Interviewer: The target is the chemotaxis protein CheW from Bacillales: MELTKRNSGTDWEGEAATAQSILFKMGSEYYGLSIALVREIIKPLPITRFPKSPEYVEGVIDLRGRILPIVNLRKMFGLEPLEQTDDTRFVDLQLEGLNIGIIVDAVSEVMNIPQHLIEPAPPIVAGVEGKYLQGIARLDDKLIMLLDIDEIFGQWKK

The starting minibinder is: QRERERLAAIILRILRERERWEGGPPFYIDVVVTLLNRGFTQERFLEAAEELEEENGEFSEEAEEFIEEIADAMEEVARENGNGRRFRYRFRRR

Here is the predicted structure of the unmutated complex.
Amino acid sequence: MELTKRNSGTDWEGEAATAQSILFKMGSEYYGLSIALVREIIKPLPITRFPKSPEYVEGVIDLRGRILPIVNLRKMFGLEPLEQTDDTRFVDLQLEGLNIGIIVDAVSEVMNIPQHLIEPAPPIVAGVEGKYLQGIARLDDKLIMLLDIDEIFGQWKK
Amino acid sequence: QRERERLAAIILRILRERERWEGGPPFYIDVVVTLLNRGFTQERFLEAAEELEEENGEFSEEAEEFIEEIADAMEEVARENGNGRRFRYRFRRR
């Protein structure tokens, strides 16, 4: 029932319909990405260091018998890493033929961000290069940085 | 058998894609994680590589180094996860 409500009207009523985004925090900043990429959200598990990996790769975890690499996006963006808290989560992302986990400081909510509220990203937003962003949205007095997962992990996809 | 043929095909693909990739370690990480998730061990990976070398001729020095790097990472990740066995006595190819 709930799944079809957003598309039950006419196509123009769904003109603001974009893929739902999951919002999360890294530090004091709000980020979003398409929930279609999210396989699951888990509480942190012990991380095993992966040899000869970039600094932004924290290592791998054993997720019920499946090895999942864990990437620290703050390190990848050149930001200072933050300490883990009880709110910290790993988000397992499903890419083309590859799963990658990212560390988030808290998961906030899932929402539909209307396309008309999405603006092009400036060259740098909160220390993050704009090329890693699909855009920015301003909603409820929050600046939401919409991540471009394909650009961020481009080298992982070959 | 079929499993051996699949591993050999994976190795050949890895070596071919290594020549084309422009990035750093993400490809090598993806390779190691994929092999482990498919249940392959360091031993089987190295055995398949040796069979390919016997059938197709010696790998280039660069390919041999990459194969060894993959095998070492497979062992290290498996050992630190508490699932692997040590192969500190395995003879290295040079």

Where do they meet?

Designer: Every structure and binding outcome here is a computational estimate, and none has been measured. Binder helices 2 and 4 cover a hydrophobic target patch including Phe50, Val57, Ile67, Pro69 and Trp156, bordered by charged Lys52, Asp62 and Lys158. Each variant makes replacements in the parent sequence, the best binder so far.

Interviewer: Binder Val33 touches target Ile67 and Pro69, while Thr34 has no steady partner. How would valine 33 to asparagine and threonine 34 to phenylalanine change engagement?

Designer: They greatly weaken predicted engagement, and no reliable pose emerges. Burying polar asparagine may be costly, though either replacement could be responsible.

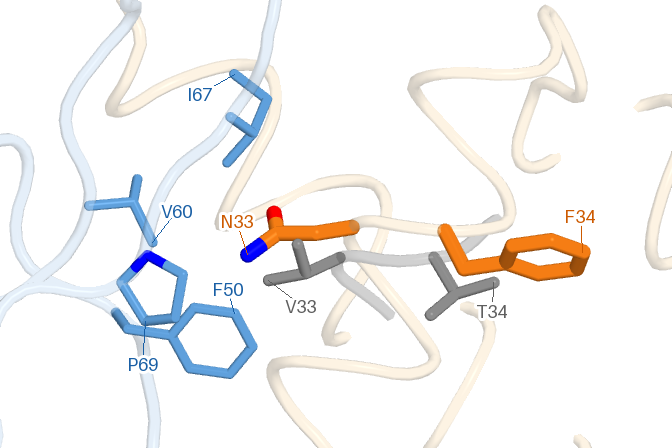
Valine 33 to asparagine and threonine 34 to phenylalanine, overlaid on the parent pose (old gray, new orange), near target Ile67 and Pro69 (blue). Only one of the repeated predictions is pictured each time, with dashes for its possible hydrogen bonds; only those that persist from model to model count as bonds in the text.

Interviewer: Is combining leucine 46 to phenylalanine, glutamate 69 to aspartate and asparagine 81 to arginine deleterious? The leucine lacks steady target contact, the glutamate grazes target Lys52, and the asparagine hydrogen-bonds to target Thr48.

Designer: No, it is predicted to be advantageous, and all three carry forward. Binder Asp69 and Arg81 form salt bridges with target Lys52 and Asp62 respectively, and the arginine also touches target Ile67. Charge pairing plausibly helps, but no replacement is isolated.

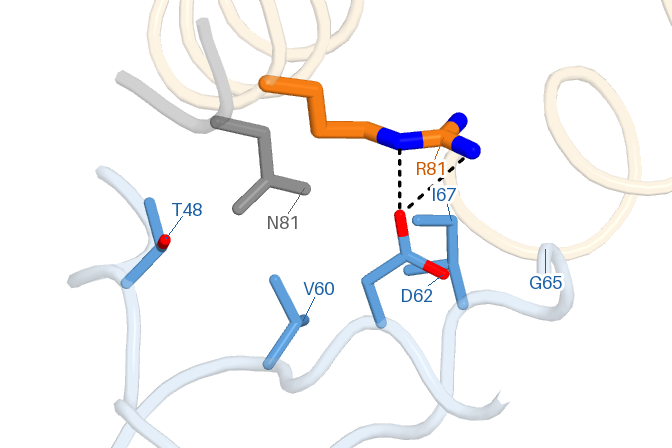
Asparagine 81 to arginine, near target Thr48, Asp62 and Ile67.

Interviewer: Binder Val33 sits against target Ile67, whose backbone hydrogen-bonds to binder Asn37. Is binding preserved, improved or reduced following valine 33 to leucine and asparagine 37 to lysine?

Designer: Sharply reduced in the prediction, with no dependable placement. Leucine may crowd the patch, or lysine may forfeit the backbone bond.

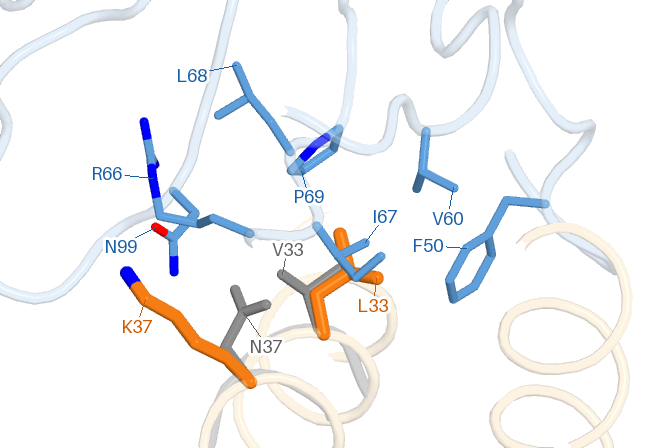
Valine 33 to leucine and asparagine 37 to lysine, overlaid on the parent pose near target Arg66, Ile67 and Pro69.

Interviewer: Are phenylalanine 27 to aspartate, alanine 73 to leucine and arginine 81 to alanine a gain or a loss? On the target, the phenylalanine brushes Gln155 and Lys158, the alanine meets Phe50 and Pro51, and the arginine pairs with Asp62.

Designer: A predicted loss. Binder Leu73 keeps its partners, but Ala81 loses the salt bridge and Tyr28 its hydrogen bond to the target's Pro51 backbone. The bulkier leucine may displace that loop.

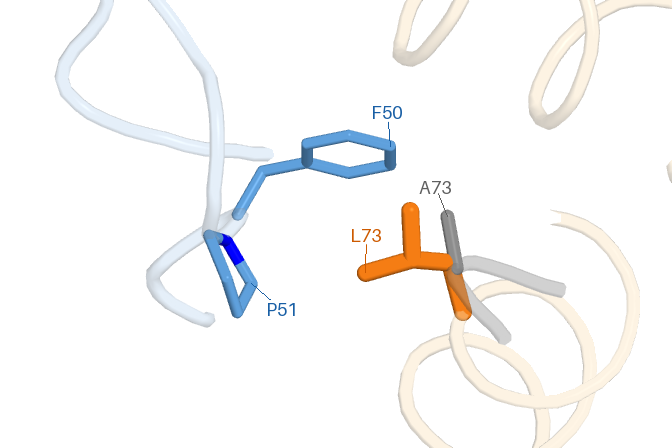
Alanine 73 to leucine, beside target Phe50 and Pro51.

Interviewer: What's the verdict on phenylalanine 27 to proline with glutamate 76 to arginine? That glutamate rests against target Pro51.

Designer: Unfavorable: weaker computed binding. Binder Arg76 adds a hydrogen bond to the target's Arg49 backbone, but Pro27 makes no lasting contact and may distort helix 2.

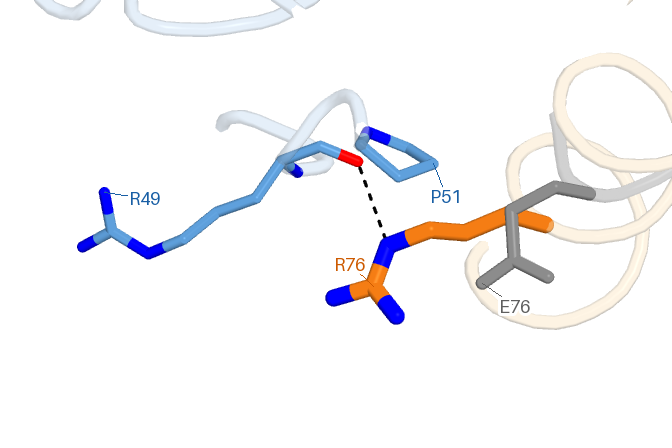
Glutamate 76 to arginine, beside target Arg49 and Pro51.

Interviewer: Besides its backbone bond, binder Tyr28 contacts target Phe50 and Lys52. Where does a variant with phenylalanine 27 to aspartate, tyrosine 28 to phenylalanine and alanine 73 to leucine land?

Designer: Far below the parent sequence in predicted binding. No trustworthy pose explains it, though losing the hydroxyl while crowding the same target loop could contribute.

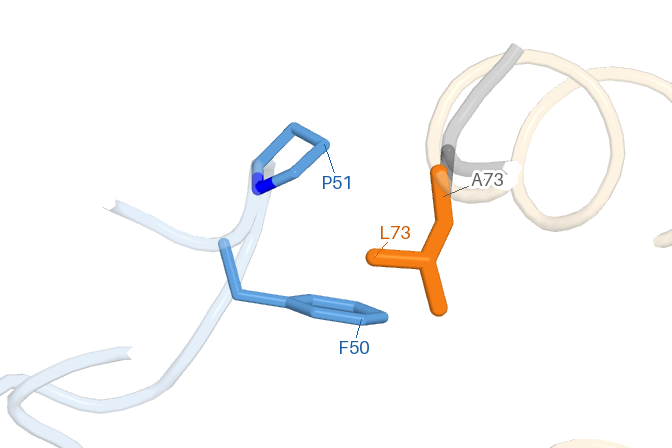
Alanine 73 to leucine, overlaid on the parent pose near target Phe50 and Pro51.

Interviewer: Binder Pro25 touches target Pro54. How would proline 25 to alanine change engagement?

Designer: It strengthens modelled engagement and joins the parent sequence. Alanine touches the same residue, so contacts don't explain the gain. Perhaps the start of helix 2 settles more easily.

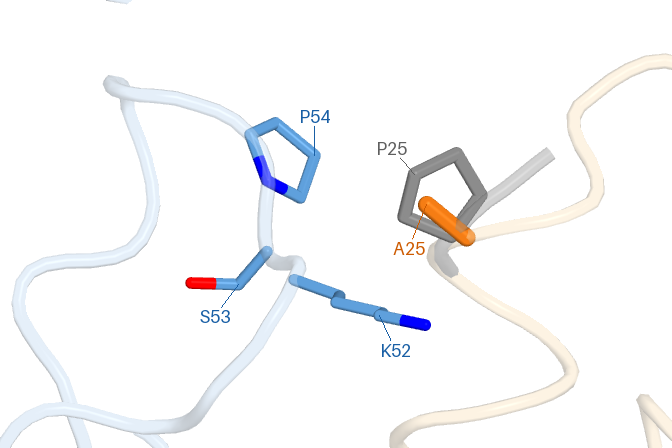
Proline 25 to alanine, near target Pro54.

Interviewer: Is tryptophan 21 to isoleucine with tyrosine 28 to isoleucine deleterious? The tryptophan leans on target Lys158, and the tyrosine holds the target's Pro51 loop.

Designer: Yes, the prediction is deleterious. Binder Ile21 retains its partner, but Ile28 reaches only target Phe50. Losing the backbone bond and contact with target Lys52 probably matters.

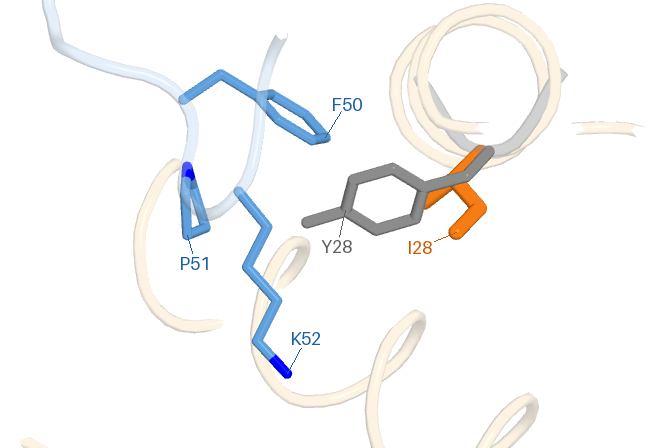
Tyrosine 28 to isoleucine, beside target Phe50, Pro51 and Lys52.

Interviewer: Binder Leu36 only grazes target Ile67. Is binding preserved following tyrosine 28 to phenylalanine and leucine 36 to phenylalanine?

Designer: Predicted binding is greatly reduced. Binder Phe28 keeps the ring contacts but cannot make the hydrogen bond, while Phe36 presses on target Ile67. The missing hydroxyl, the added bulk or both could be responsible.

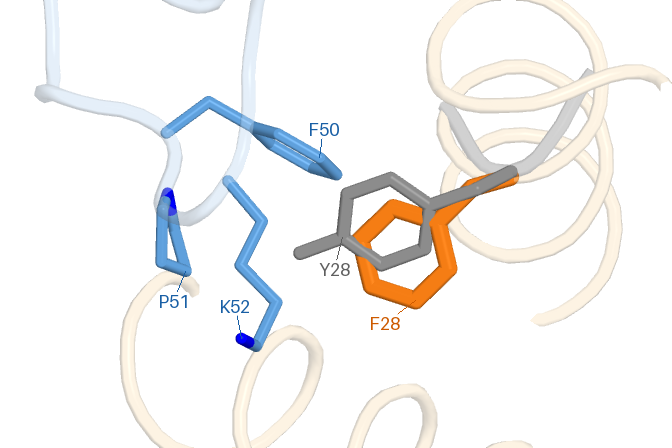
Tyrosine 28 to phenylalanine, beside target Phe50, Pro51 and Lys52.

Interviewer: Is glutamate 76 to arginine alone, next to target Pro51, a gain or a loss?

Designer: Seemingly a wash in the prediction, with that contact retained. This suggests binder Pro27 was the trouble in the earlier pairing.

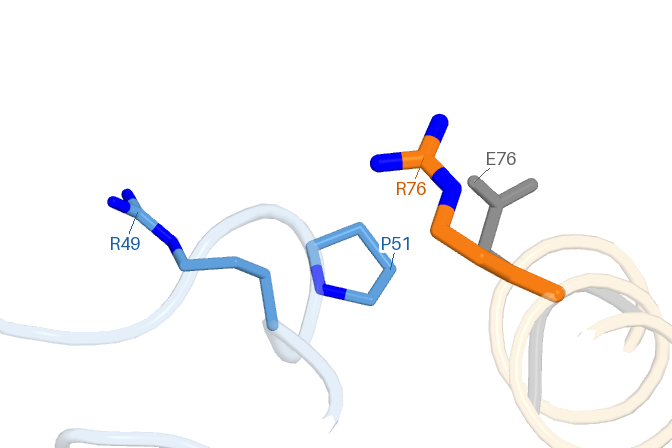
Glutamate 76 to arginine, near target Arg49 and Pro51.

Interviewer: Binder Arg81 engages target Asp62 and Ile67. What's the verdict on reverting arginine 81 to asparagine?

Designer: No real change in expected binding, so arginine stays. Asparagine scarcely reaches target Asp62, which suggests the bridge is dispensable and the earlier gain owed more to binder Asp69 or Phe46.

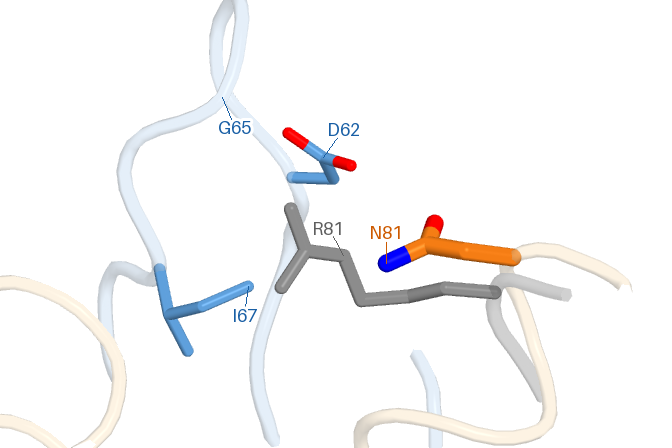
Arginine 81 to asparagine, near target Asp62 and Ile67.

Interviewer: Where do tryptophan 21 to glutamate, valine 32 to methionine and aspartate 69 to tryptophan land? The old residues meet target Lys158, Phe50 and Lys52, respectively.

Designer: Below the parent sequence, as modelled. Binder Glu21 loses its contact, Met32 keeps its own, and Trp69 trades the salt bridge for a bond to the target's Pro51 backbone. Binder Tyr28 loses its hold on that loop, perhaps displaced by the new tryptophan.

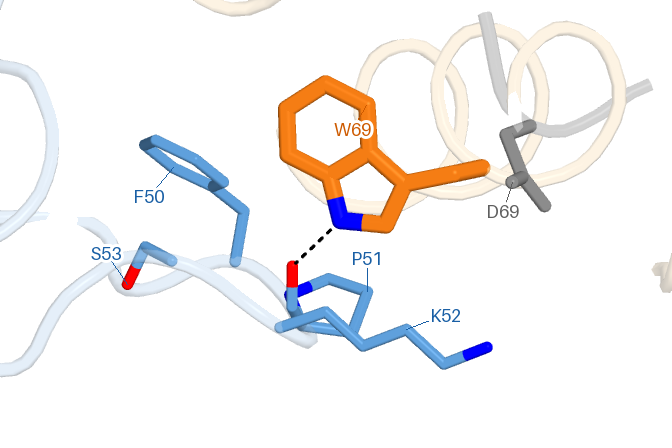
Aspartate 69 to tryptophan, beside target Pro51 and Lys52.

Interviewer: How would aspartate 30 to valine and valine 77 to isoleucine change engagement? Binder Asp30 skims target Gly97 and Leu98, while binder Val77 contacts target Phe50 and Val60.

Designer: They strengthen predicted engagement, and both are kept. Binder Val30 nestles against target Leu98 and Trp156, and binder Ile77 retains its partners. Either may improve the hydrophobic fit.

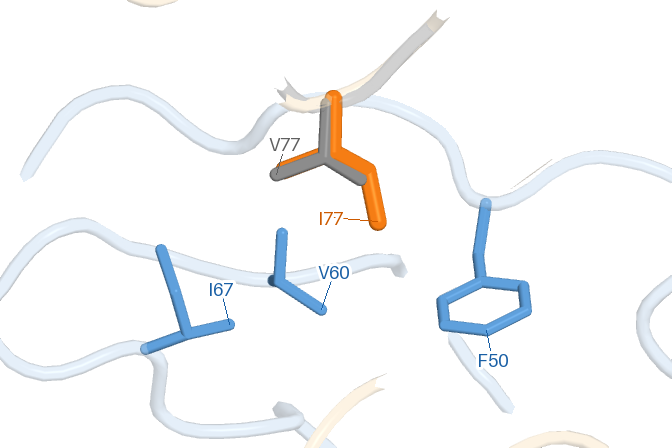
Valine 77 to isoleucine, near target Phe50, Val60 and Ile67.

Interviewer: Are alanine 25 to tryptophan, tyrosine 28 to methionine and valine 30 to phenylalanine deleterious? On the target, the alanine meets Pro54, the tyrosine the Pro51 loop, and the valine Leu98 and Trp156.

Designer: Yes, computed binding weakens. Binder Trp25 spreads along the loop, but Met28 lacks the backbone bond and Phe30 misses target Trp156. Broader coverage apparently cannot compensate.

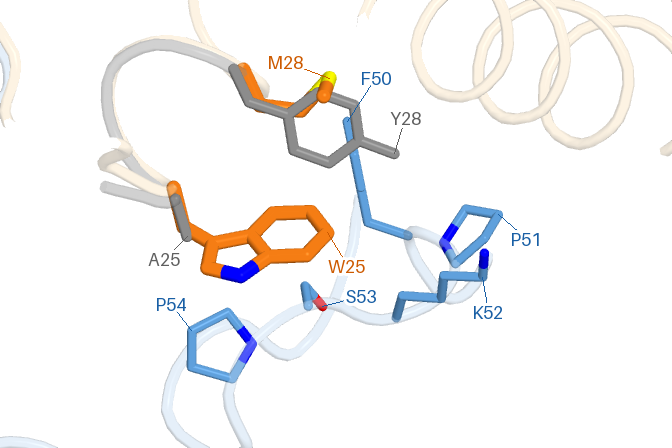
Alanine 25 to tryptophan and tyrosine 28 to methionine, along target Phe50 through Pro54.

Interviewer: Is binding preserved following glutamate 17 to lysine, isoleucine 29 to leucine and arginine 81 to isoleucine? The glutamate and arginine pair with target Lys158 and Asp62, while binder Ile29 touches target Phe50, Val57 and Trp156.

Designer: It is predicted to be reduced. Binder Leu29 keeps those neighbors, but both salt bridges disappear, as does binder Tyr28's backbone bond. Any of these changes might contribute.

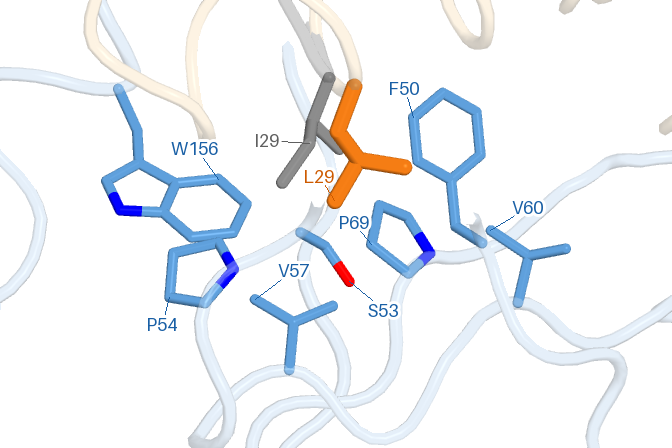
Isoleucine 29 to leucine, among target Phe50, Val57 and Trp156.

Interviewer: Binder Pro26 lies against target Gln155 and Trp156, sharing the latter with binder Ile29. Is proline 26 to valine with isoleucine 29 to valine a gain or a loss?

Designer: Neither, by prediction, so the parent sequence stands. Binder Val26 keeps its partners, and Val29 exchanges target Val57 for Ser53. Compact hydrophobic substitutes seem tolerated.

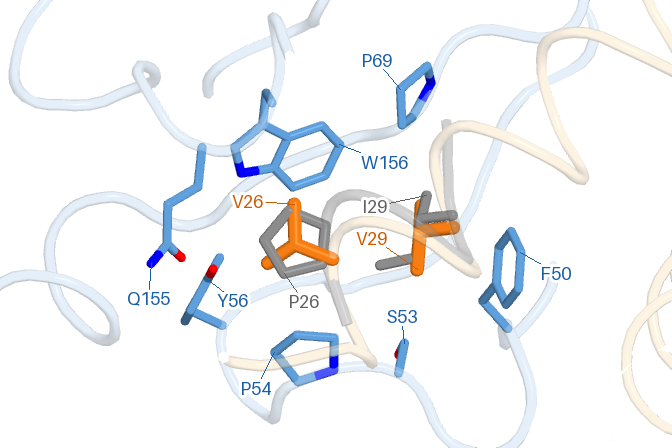
Proline 26 to valine and isoleucine 29 to valine, near target Phe50, Ser53, Gln155 and Trp156.

Interviewer: Binder Arg44, in helix 3, has no stable target contact. What's the verdict on arginine 44 to glutamine?

Designer: Indifferent in the model, and it isn't adopted. Glutamine finds no steady partner either, which probably explains why.

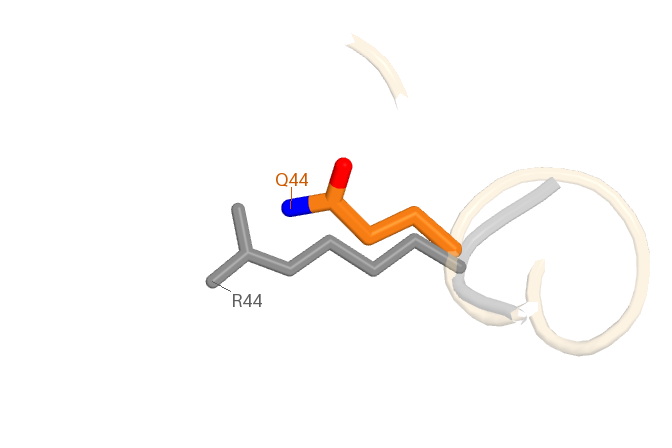
Arginine 44 to glutamine, with no target residue close enough to draw.

Interviewer: Which design is best overall?

Designer: The one carrying binder Ala25, Val30, Phe46, Asp69, Ile77 and Arg81. Its interface is confidently modelled, and its predicted binding is far better than at the start.

Its sequence is: QRERERLAAIILRILRERERWEGGAPFYIVVVVTLLNRGFTQERFFEAAEELEEENGEFSEEAEEFIEDIADAMEEIARERGNGRRFRYRFRRR

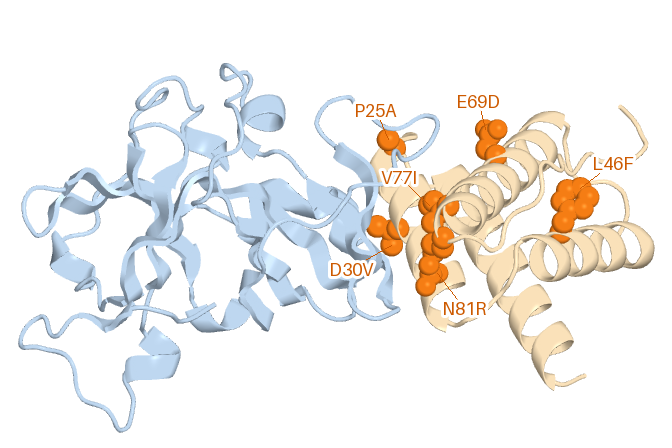
The final complex, with target pale blue, binder pale orange and changed side chains as orange spheres.

Interviewer: What does this target want from a binder?

Designer: The predictions favor modestly sized hydrophobic side chains at binder positions 29, 30, 32, 33 and 77, covering target Phe50, Val60, Ile67, Leu98 and Trp156, with alanine at binder positions 25 and 73. They also favor hydrogen bonds to the target backbone from binder Tyr28 and Asn37. Every variant replacing that tyrosine fares worse, although none replaces it alone.

At the rim, the favored design pairs binder Asp69 and Glu17 with target Lys52 and Lys158, while binder positions 76 and 81 tolerate some change. The predictions discourage asparagine or leucine at binder position 33, proline at 27, and extra bulk at 36, 69 or 73, though these warnings all come from combined replacements.